Client: The target is a DUF2949 domain-containing protein from Cyanobacteriota. What is its site like?

Target sequence: MQAQFIRFLQEDMEIGAAEIAFAQRLLDKLMPQQSVQDSNLLATILWQYGLVNLKQLDRMFDWLETA

Starting minibinder, 90 residues: NMTDEEKIVLNLAIIQKDLEEGKDLIEELKKTASPELIKRLESRKKEIEDAAEKLRAAVGTVPAAYVRRKLEQLVFVSQEFIKYLEGLLQ

This is the structural model for those sequences.
Amino acid sequence: MQAQFIRFLQEDMEIGAAEIAFAQRLLDKLMPQQSVQDSNLLATILWQYGLVNLKQLDRMFDWLETA
Amino acid sequence: NMTDEEKIVLNLAIIQKDLEEGKDLIEELKKTASPELIKRLESRKKEIEDAAEKLRAAVGTVPAAYVRRKLEQLVFVSQEFIKYLEGLLQ
């Protein structure tokens, strides 16, 4: 699930690998014990830091619900 | 057990509370944060506010379960936004 989501971010949302890695490092600081819920929080971190807008975040939530 | 319609009202109220708290936190951050950061924070707050208004306007024309689900997602976003703002003030 996480690997499929990362591929979606890179290929369909065209987010760079460095930006995703930055968000993943922040996620580890915020929720070190909660890696399974990470995809929604990872997406929200991307939004918080201006790497995606809320419309893109909503599309990520839709993908996560159907995957 | 709450209905979807009751959950919609509840989640809209939670988002409104979070938007008001976010306003107060951003005002406090203006004392120390750069203008560029404040502009970004105001933009994120506005995005949440606009999304909540769009979902409220969709009640009655879009299935209630869909509106309720999207509002639950938006509550998650607004609550993470508040945590982020609180972290900036530390």

Consultant: The site is mostly helical. The target offers a hydrophobic surface that includes Leu41, Trp47, Leu54, Leu57 and Phe61, with Gln48 and Tyr49 toward one end and the acidic Asp58, Asp62 and Glu65 toward the other. The binder meets it with helices 2 and 3. All structures and outcomes here come from computation, and none from experiment. Each step mutates the incumbent, meaning the best design so far, and is compared with it.

Client: Step 1 makes Q73F and F81Y, both in helix 3. What happens?

Consultant: The pair is predicted to improve binding and is carried forward. Binder Gln73 lies against target Phe61 and hydrogen-bonds to Glu65. Phe73 gives up that bond but spreads across target Leu54, Leu57, Asp58 and Phe61. Binder Tyr81 rests on target Trp47, as the phenylalanine does. Better coverage of the hydrophobic patch is the likely reason, though neither mutation is tested alone.

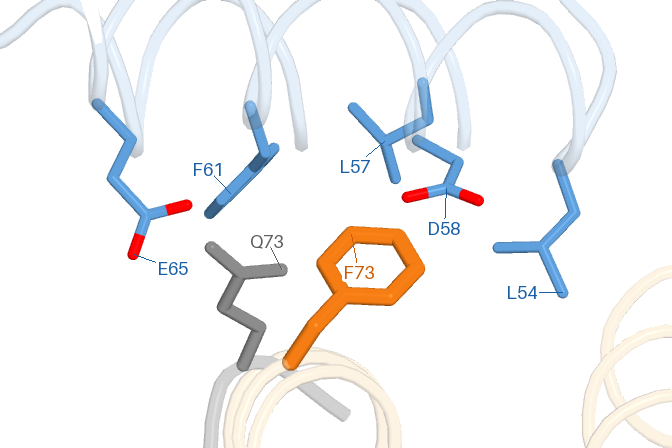
Q73F beside target Leu54, Leu57, Phe61 and Glu65, with the old side chain gray, the new one orange and target residues blue. Each close-up shows one of several predicted models, with close polar atoms joined by dashes; the text goes by what most predictions agree on, which may be fewer bonds.

Client: What about R44A in helix 2 with L74F in helix 3, in step 2?

Consultant: Computed binding goes down sharply, so the incumbent stays. Binder Arg44 leans on target Trp47, while binder Leu74 only grazes target Leu54. The variant cannot be placed reliably, so its contacts are unknown. Alanine may uncover the tryptophan, or the larger ring may crowd the interface.

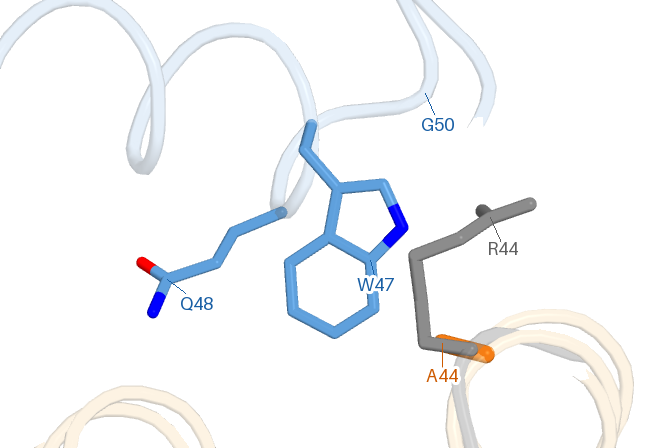
R44A, overlaid on the earlier design's pose, near target Trp47, Gln48 and Gly50.

Client: Step 3 tries R40Y in helix 2 and R69Y in helix 3.

Consultant: This variant is far less likely to bind, by the model, and is dropped. Binder Arg40 hydrogen-bonds to the backbone of target Gln48 and touches Tyr49. Binder Arg69 forms salt bridges with target Asp62 and Glu65. No dependable structure emerges, but a neutral tyrosine cannot replace those charge pairs, which may be part of the cost.

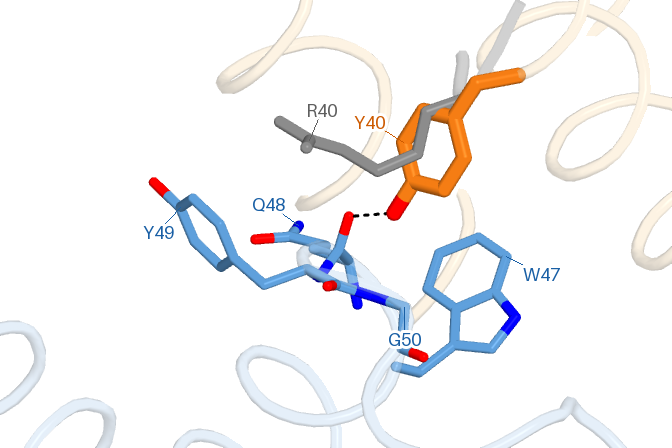
R40Y near target Trp47, Gln48, Tyr49 and Gly50.

Client: And step 4, R44K with R69T?

Consultant: The modelled interaction gets much weaker, and neither mutation is kept. Lysine preserves the charge of binder Arg44 but lacks its flat end group, which may suit target Trp47. Threonine removes the charge that binder Arg69 offers the target's acids. With the variant's placement uncertain, either could be responsible.

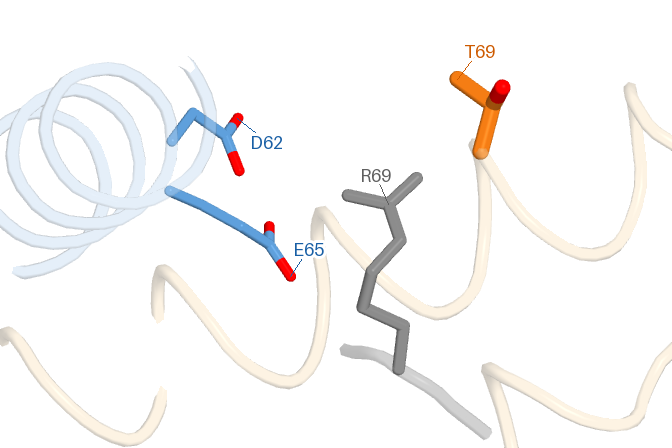
R69T, overlaid on the earlier design's pose, near target Asp62 and Glu65.

Client: Step 5 combines A51F in helix 2 with Y81W in helix 3.

Consultant: Computed binding goes up, making this the incumbent. Binder Ala51 hardly reaches target Leu54, whereas Phe51 lies against both Leu54 and Asp58. Binder Trp81 keeps the contact with target Trp47 through a broader ring. Both plausibly bury more surface, though their shares cannot be separated.

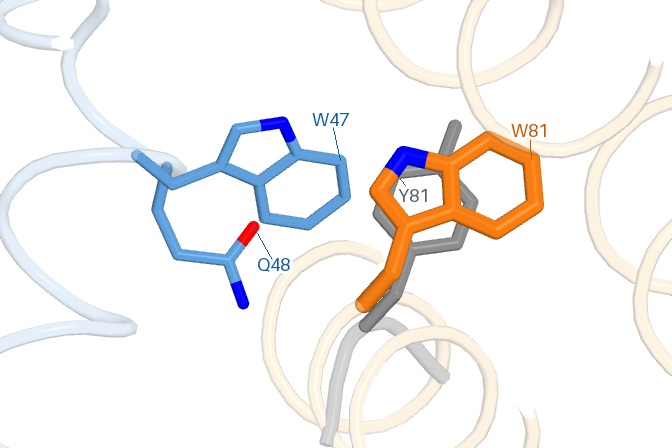
Y81W beside target Trp47 and Gln48.

Client: How do I48W, F73N and W81T fare in step 6?

Consultant: They are predicted to impair binding and are discarded. In binder helix 2, Trp48 touches target Trp47 just as isoleucine does. Binder Asn73 keeps target Phe61 and hydrogen-bonds to Glu65, but leaves Leu54, Leu57 and Asp58. Binder Thr81 trades target Trp47 for a hydrogen bond to Gln48, while binder Glu80 loses its contacts with target Thr44 and Gln48. The new bonds apparently do not repay the lost packing.

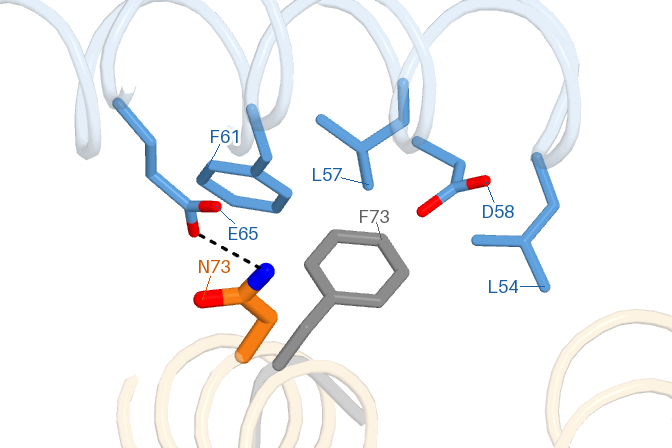
F73N beside target Leu54, Leu57, Phe61 and Glu65.

Client: Step 7 is F51A with F73M.

Consultant: The modelled interaction gets weaker, so both phenylalanines stay. Binder Ala51 again only brushes target Leu54, and binder Met73 retains just target Phe61. Methionine is hydrophobic, so size and shape probably matter too. Both mutations withdraw from target Leu54 and Asp58.

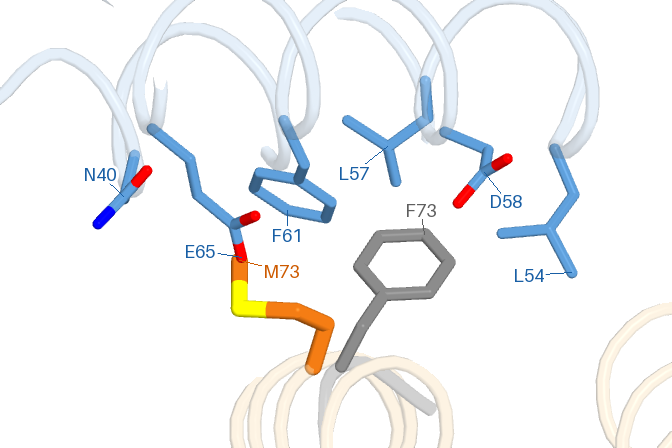
F73M beside target Leu54, Leu57, Asp58 and Phe61.

Client: What do R44Q and V75I do in step 8?

Consultant: The design is more likely to bind, by the model, and both are carried forward. Binder Gln44 keeps arginine's contact with target Trp47 and adds hydrogen bonds to the backbone of Trp47 and Gln48. Position 75, in binder helix 3, has no consistent target contact with either side chain. That points toward the glutamine's amide, although an indirect effect of isoleucine remains possible.

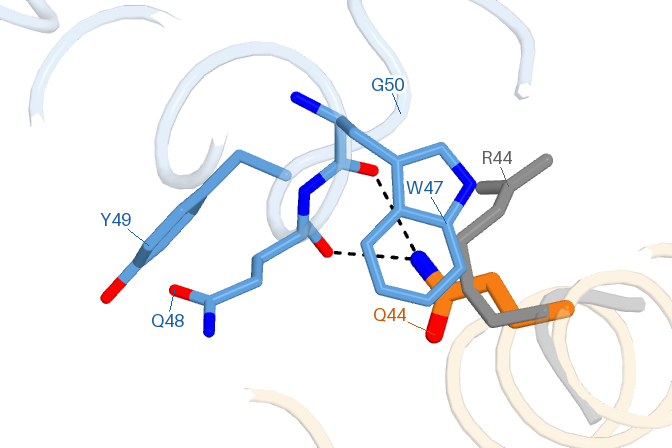
R44Q beside target Trp47, Gln48, Tyr49 and Gly50.

Client: Step 9 pairs F73N with L74M.

Consultant: Computed binding goes down steeply, and the incumbent stands. The variant has no trustworthy bound arrangement. Since binder Leu74 sits at the fringe of target Leu54, removing the well-packed binder Phe73 is the more obvious suspect, but methionine may contribute.

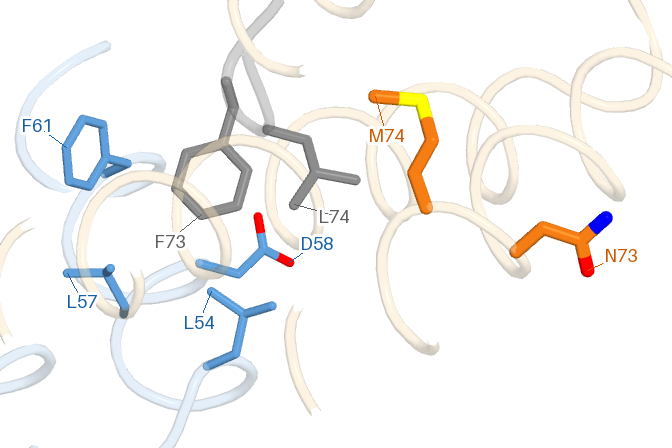
F73N and L74M, overlaid on the earlier design's pose, near target Leu54, Leu57, Asp58 and Phe61.

Client: Step 10 makes R40K in helix 2, plus E80F and Y84F in helix 3.

Consultant: The modelled interaction gets stronger, and all three join the incumbent. Binder Glu80 touches target Thr44 and has a backbone hydrogen bond with Gln48. Phe80 instead nestles among target Met31, Leu41, Thr44, Ile45 and Gln48, a largely nonpolar patch that should suit a ring better than a carboxylate. Binder Phe84 keeps tyrosine's contacts with target Gln48 and Tyr49, while binder Lys40 loses arginine's hydrogen bond and only skims those residues. Phe80 looks like the main contributor, but is not isolated.

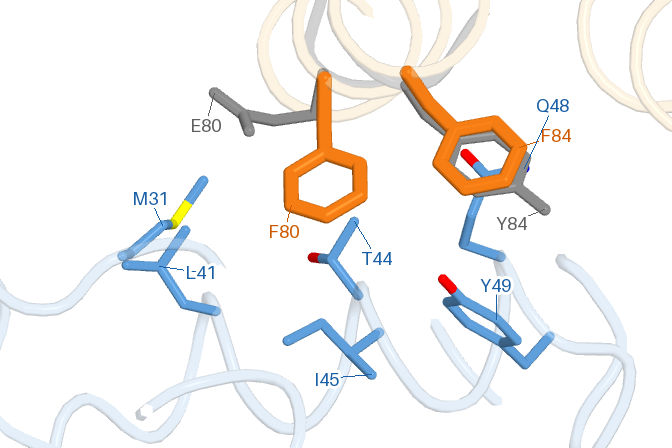
E80F and Y84F beside target Met31, Leu41, Thr44, Ile45, Gln48 and Tyr49.

Client: What comes of I48L and F73L in step 11?

Consultant: They are predicted to impair binding and are left behind. Binder Leu48 still meets target Trp47, but binder Leu73 reaches only target Phe61. Nearby, binder Phe76 loses target Thr44 and Phe61 as binder Val77 picks them up. Leucine seems unable to span the patch that the ring covers.

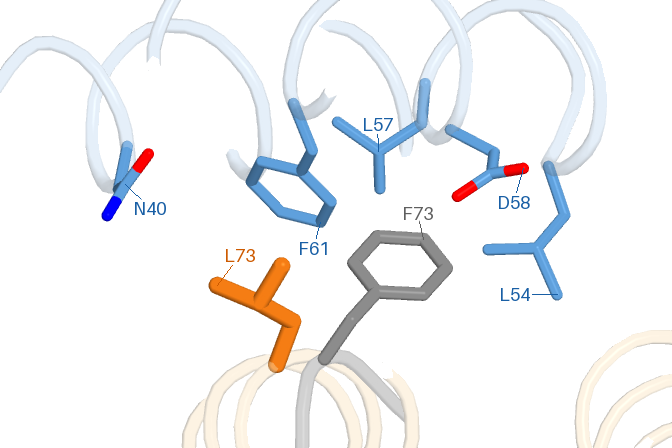
F73L beside target Leu54, Leu57, Asp58 and Phe61.

Client: Step 12 tries E47L in helix 2 and F76I in helix 3.

Consultant: By the model, the variant is much less likely to bind, so it is set aside. Binder Glu47 hydrogen-bonds to target Trp47 and the backbone of Leu54, which a leucine side chain cannot do. Binder Phe76 covers target Asn40, Leu41, Thr44 and Phe61, probably too wide a stretch for isoleucine. These are inferences from the incumbent, since the variant's position is unresolved.

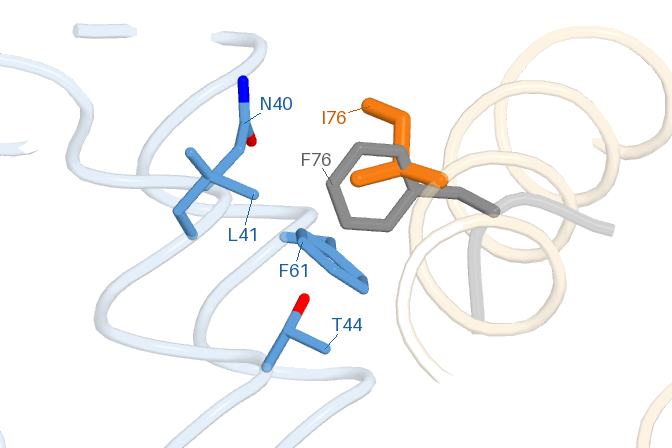
F76I near target Asn40, Leu41, Thr44 and Phe61.

Client: And T3S with F84Y, in step 13?

Consultant: Computed binding goes down, and neither is adopted. Binder position 3 sits in a loop with no stable target contact before or after. Binder Tyr84 touches target Gln48 and Tyr49, just like Phe84. The added hydroxyl may be costly to bury, but the contacts do not explain this result.

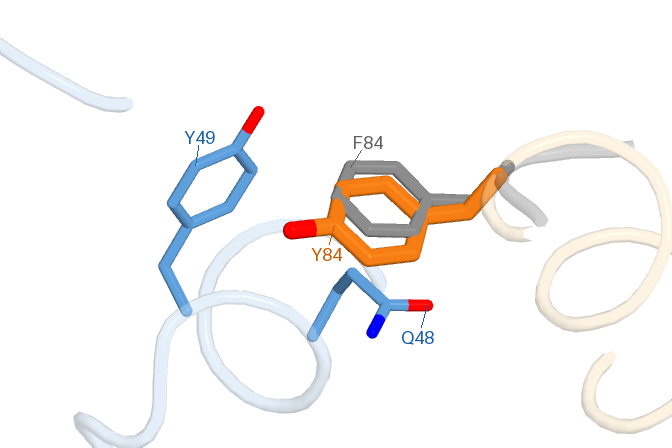
F84Y beside target Gln48 and Tyr49.

Client: Step 14 brings K40R and F73E.

Consultant: The modelled interaction gets weaker, leaving the incumbent in place. Binder Arg40 settles against target Tyr49 again. Binder Glu73 keeps target Phe61 but abandons the leucines and puts a negative charge near target Asp58 and Glu65. Repulsion and lost packing probably outweigh anything the arginine adds.

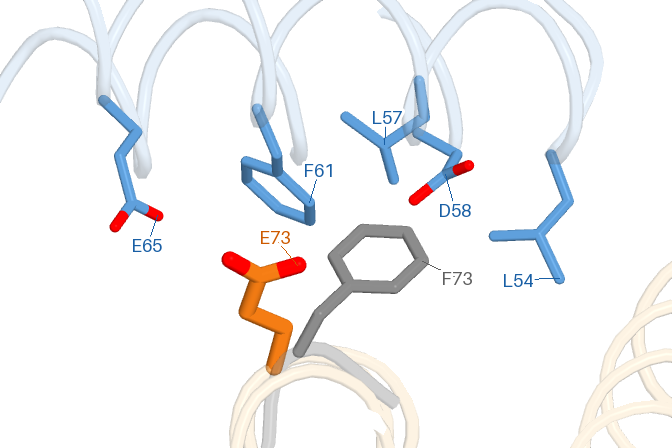
F73E beside target Leu54, Leu57, Asp58, Phe61 and Glu65.

Client: How about K40A and F80I in step 15?

Consultant: That combination is predicted to impair binding severely and is rejected. Binder Ala40 loses only lysine's marginal contacts. Binder Ile80 holds on to target Thr44 but no longer reaches Met31, Leu41, Ile45 or Gln48. The larger loss at position 80 suggests that the ring's reach matters, though the lysine's charge disappears too.

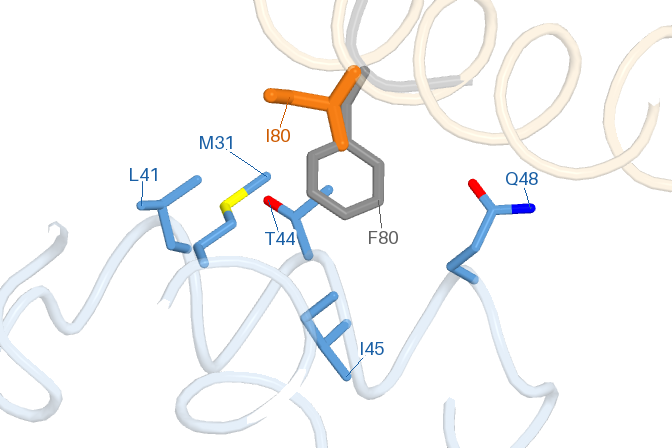
F80I beside target Met31, Leu41, Thr44, Ile45 and Gln48.

Client: Step 16 makes K70G and F73N in helix 3.

Consultant: Computed binding goes down a long way, and the incumbent holds. Binder Lys70 forms salt bridges with target Asp58 and Asp62, whereas glycine makes no lasting contact and may loosen the helix. Binder Asn73 again exchanges broad packing for target Phe61 and a hydrogen bond to Glu65. Losing charge pairing and hydrophobic cover together could explain the size of the drop.

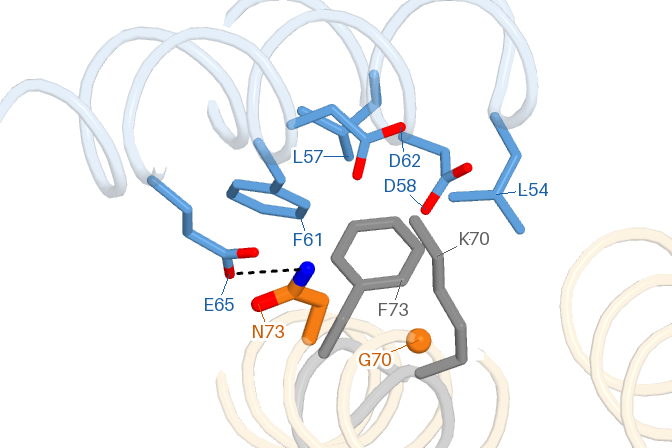
F73N and K70G beside target Leu54, Leu57, Asp58, Phe61, Asp62 and Glu65.

Client: What follows from K70Y and F84M in step 17?

Consultant: The design becomes far less likely to bind, by the model, and is not kept. Tyrosine cannot reproduce the salt bridges of binder Lys70, and methionine removes the ring facing target Gln48 and Tyr49. No reliable complex is available to check, but an aromatic residue may be a poor partner for the target's acidic edge.

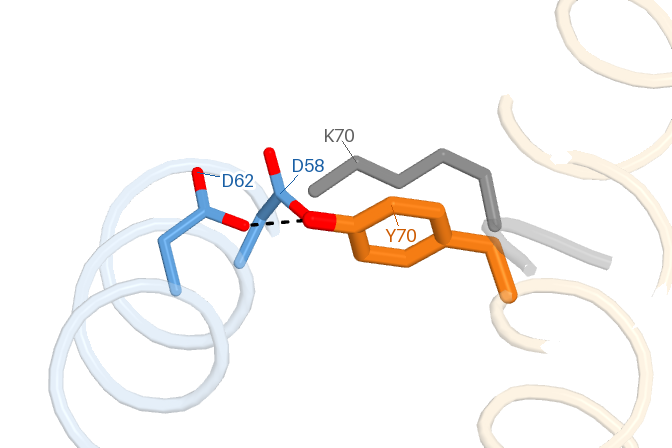
K70Y near target Asp58 and Asp62.

Client: Step 18 combines F73L with V77F, a helical turn away.

Consultant: The modelled interaction gets far weaker, so both are dropped. Binder Val77 fits against target Trp47 and Leu54, where phenylalanine may be too bulky, and leucine at binder position 73 covers less surface in step 11. The variant cannot be positioned with confidence, so crowding remains a guess.

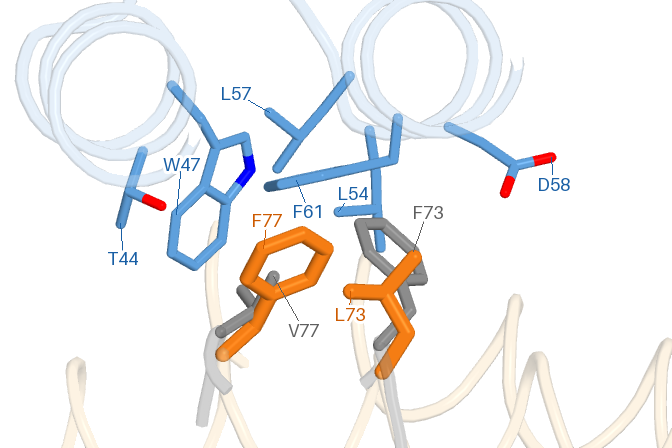
V77F and F73L near target Thr44, Trp47, Leu54, Leu57 and Phe61.

Client: And step 19, F73M with F84N?

Consultant: These are predicted to impair binding greatly, and the incumbent is unchanged. Both remove binder rings, one from the patch around target Leu57 and Phe61, the other from target Gln48 and Tyr49. The new contacts are too uncertain to describe, but reduced packing at both places is a reasonable explanation.

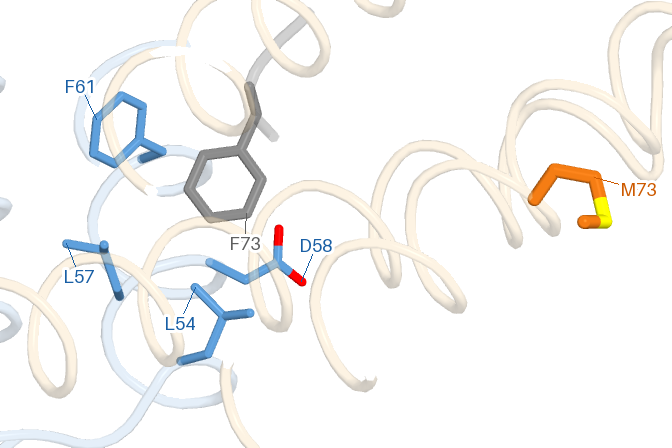
F73M, overlaid on the earlier design's pose, near target Leu54, Leu57, Asp58 and Phe61.

Client: Which design is best overall?

Consultant: The one from step 10, which differs from the start by R40K, R44Q, A51F, Q73F, V75I, E80F, F81W and Y84F. Its computed binding is far better than the starting design's, and its interface is predicted with confidence.

Final sequence: NMTDEEKIVLNLAIIQKDLEEGKDLIEELKKTASPELIKKLESQKKEIEDFAEKLRAAVGTVPAAYVRRKLEFLIFVSQFWIKFLEGLLQ

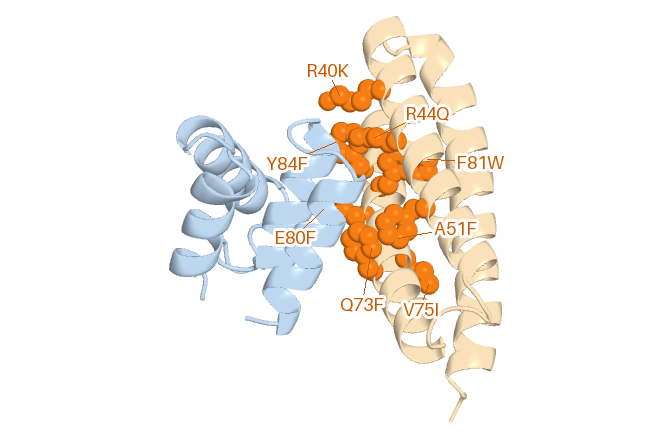
The whole final complex, with the target pale blue, the binder pale orange and side chains that differ from the start as orange spheres.

Client: So what does this target want from a binder?

Consultant: The predictions favor broad aromatic coverage bordered by matched polar groups, though mutations come in groups and individual roles are inferred. On the binder, that means Phe73 over target Leu54, Leu57 and Phe61, and Phe80 against target Met31, Leu41 and Ile45. Binder Phe51, Phe76 and Phe84 extend the cover, while binder Ile48, Trp81 and a compact Val77 surround target Trp47.

For polar contacts, they favor binder Gln44 and Glu47, which hydrogen-bond to the target's backbone and side chains, and positive binder Arg69 and Lys70 opposite target Asp58, Asp62 and Glu65. They argue against removing those positive charges, putting an acid at binder position 73, or replacing the rings at 73 and 80 with smaller or polar side chains. Nor do rings suit every position: variants that add them at binder positions 40, 48, 69, 70, 74 or 77 all have lower computed binding.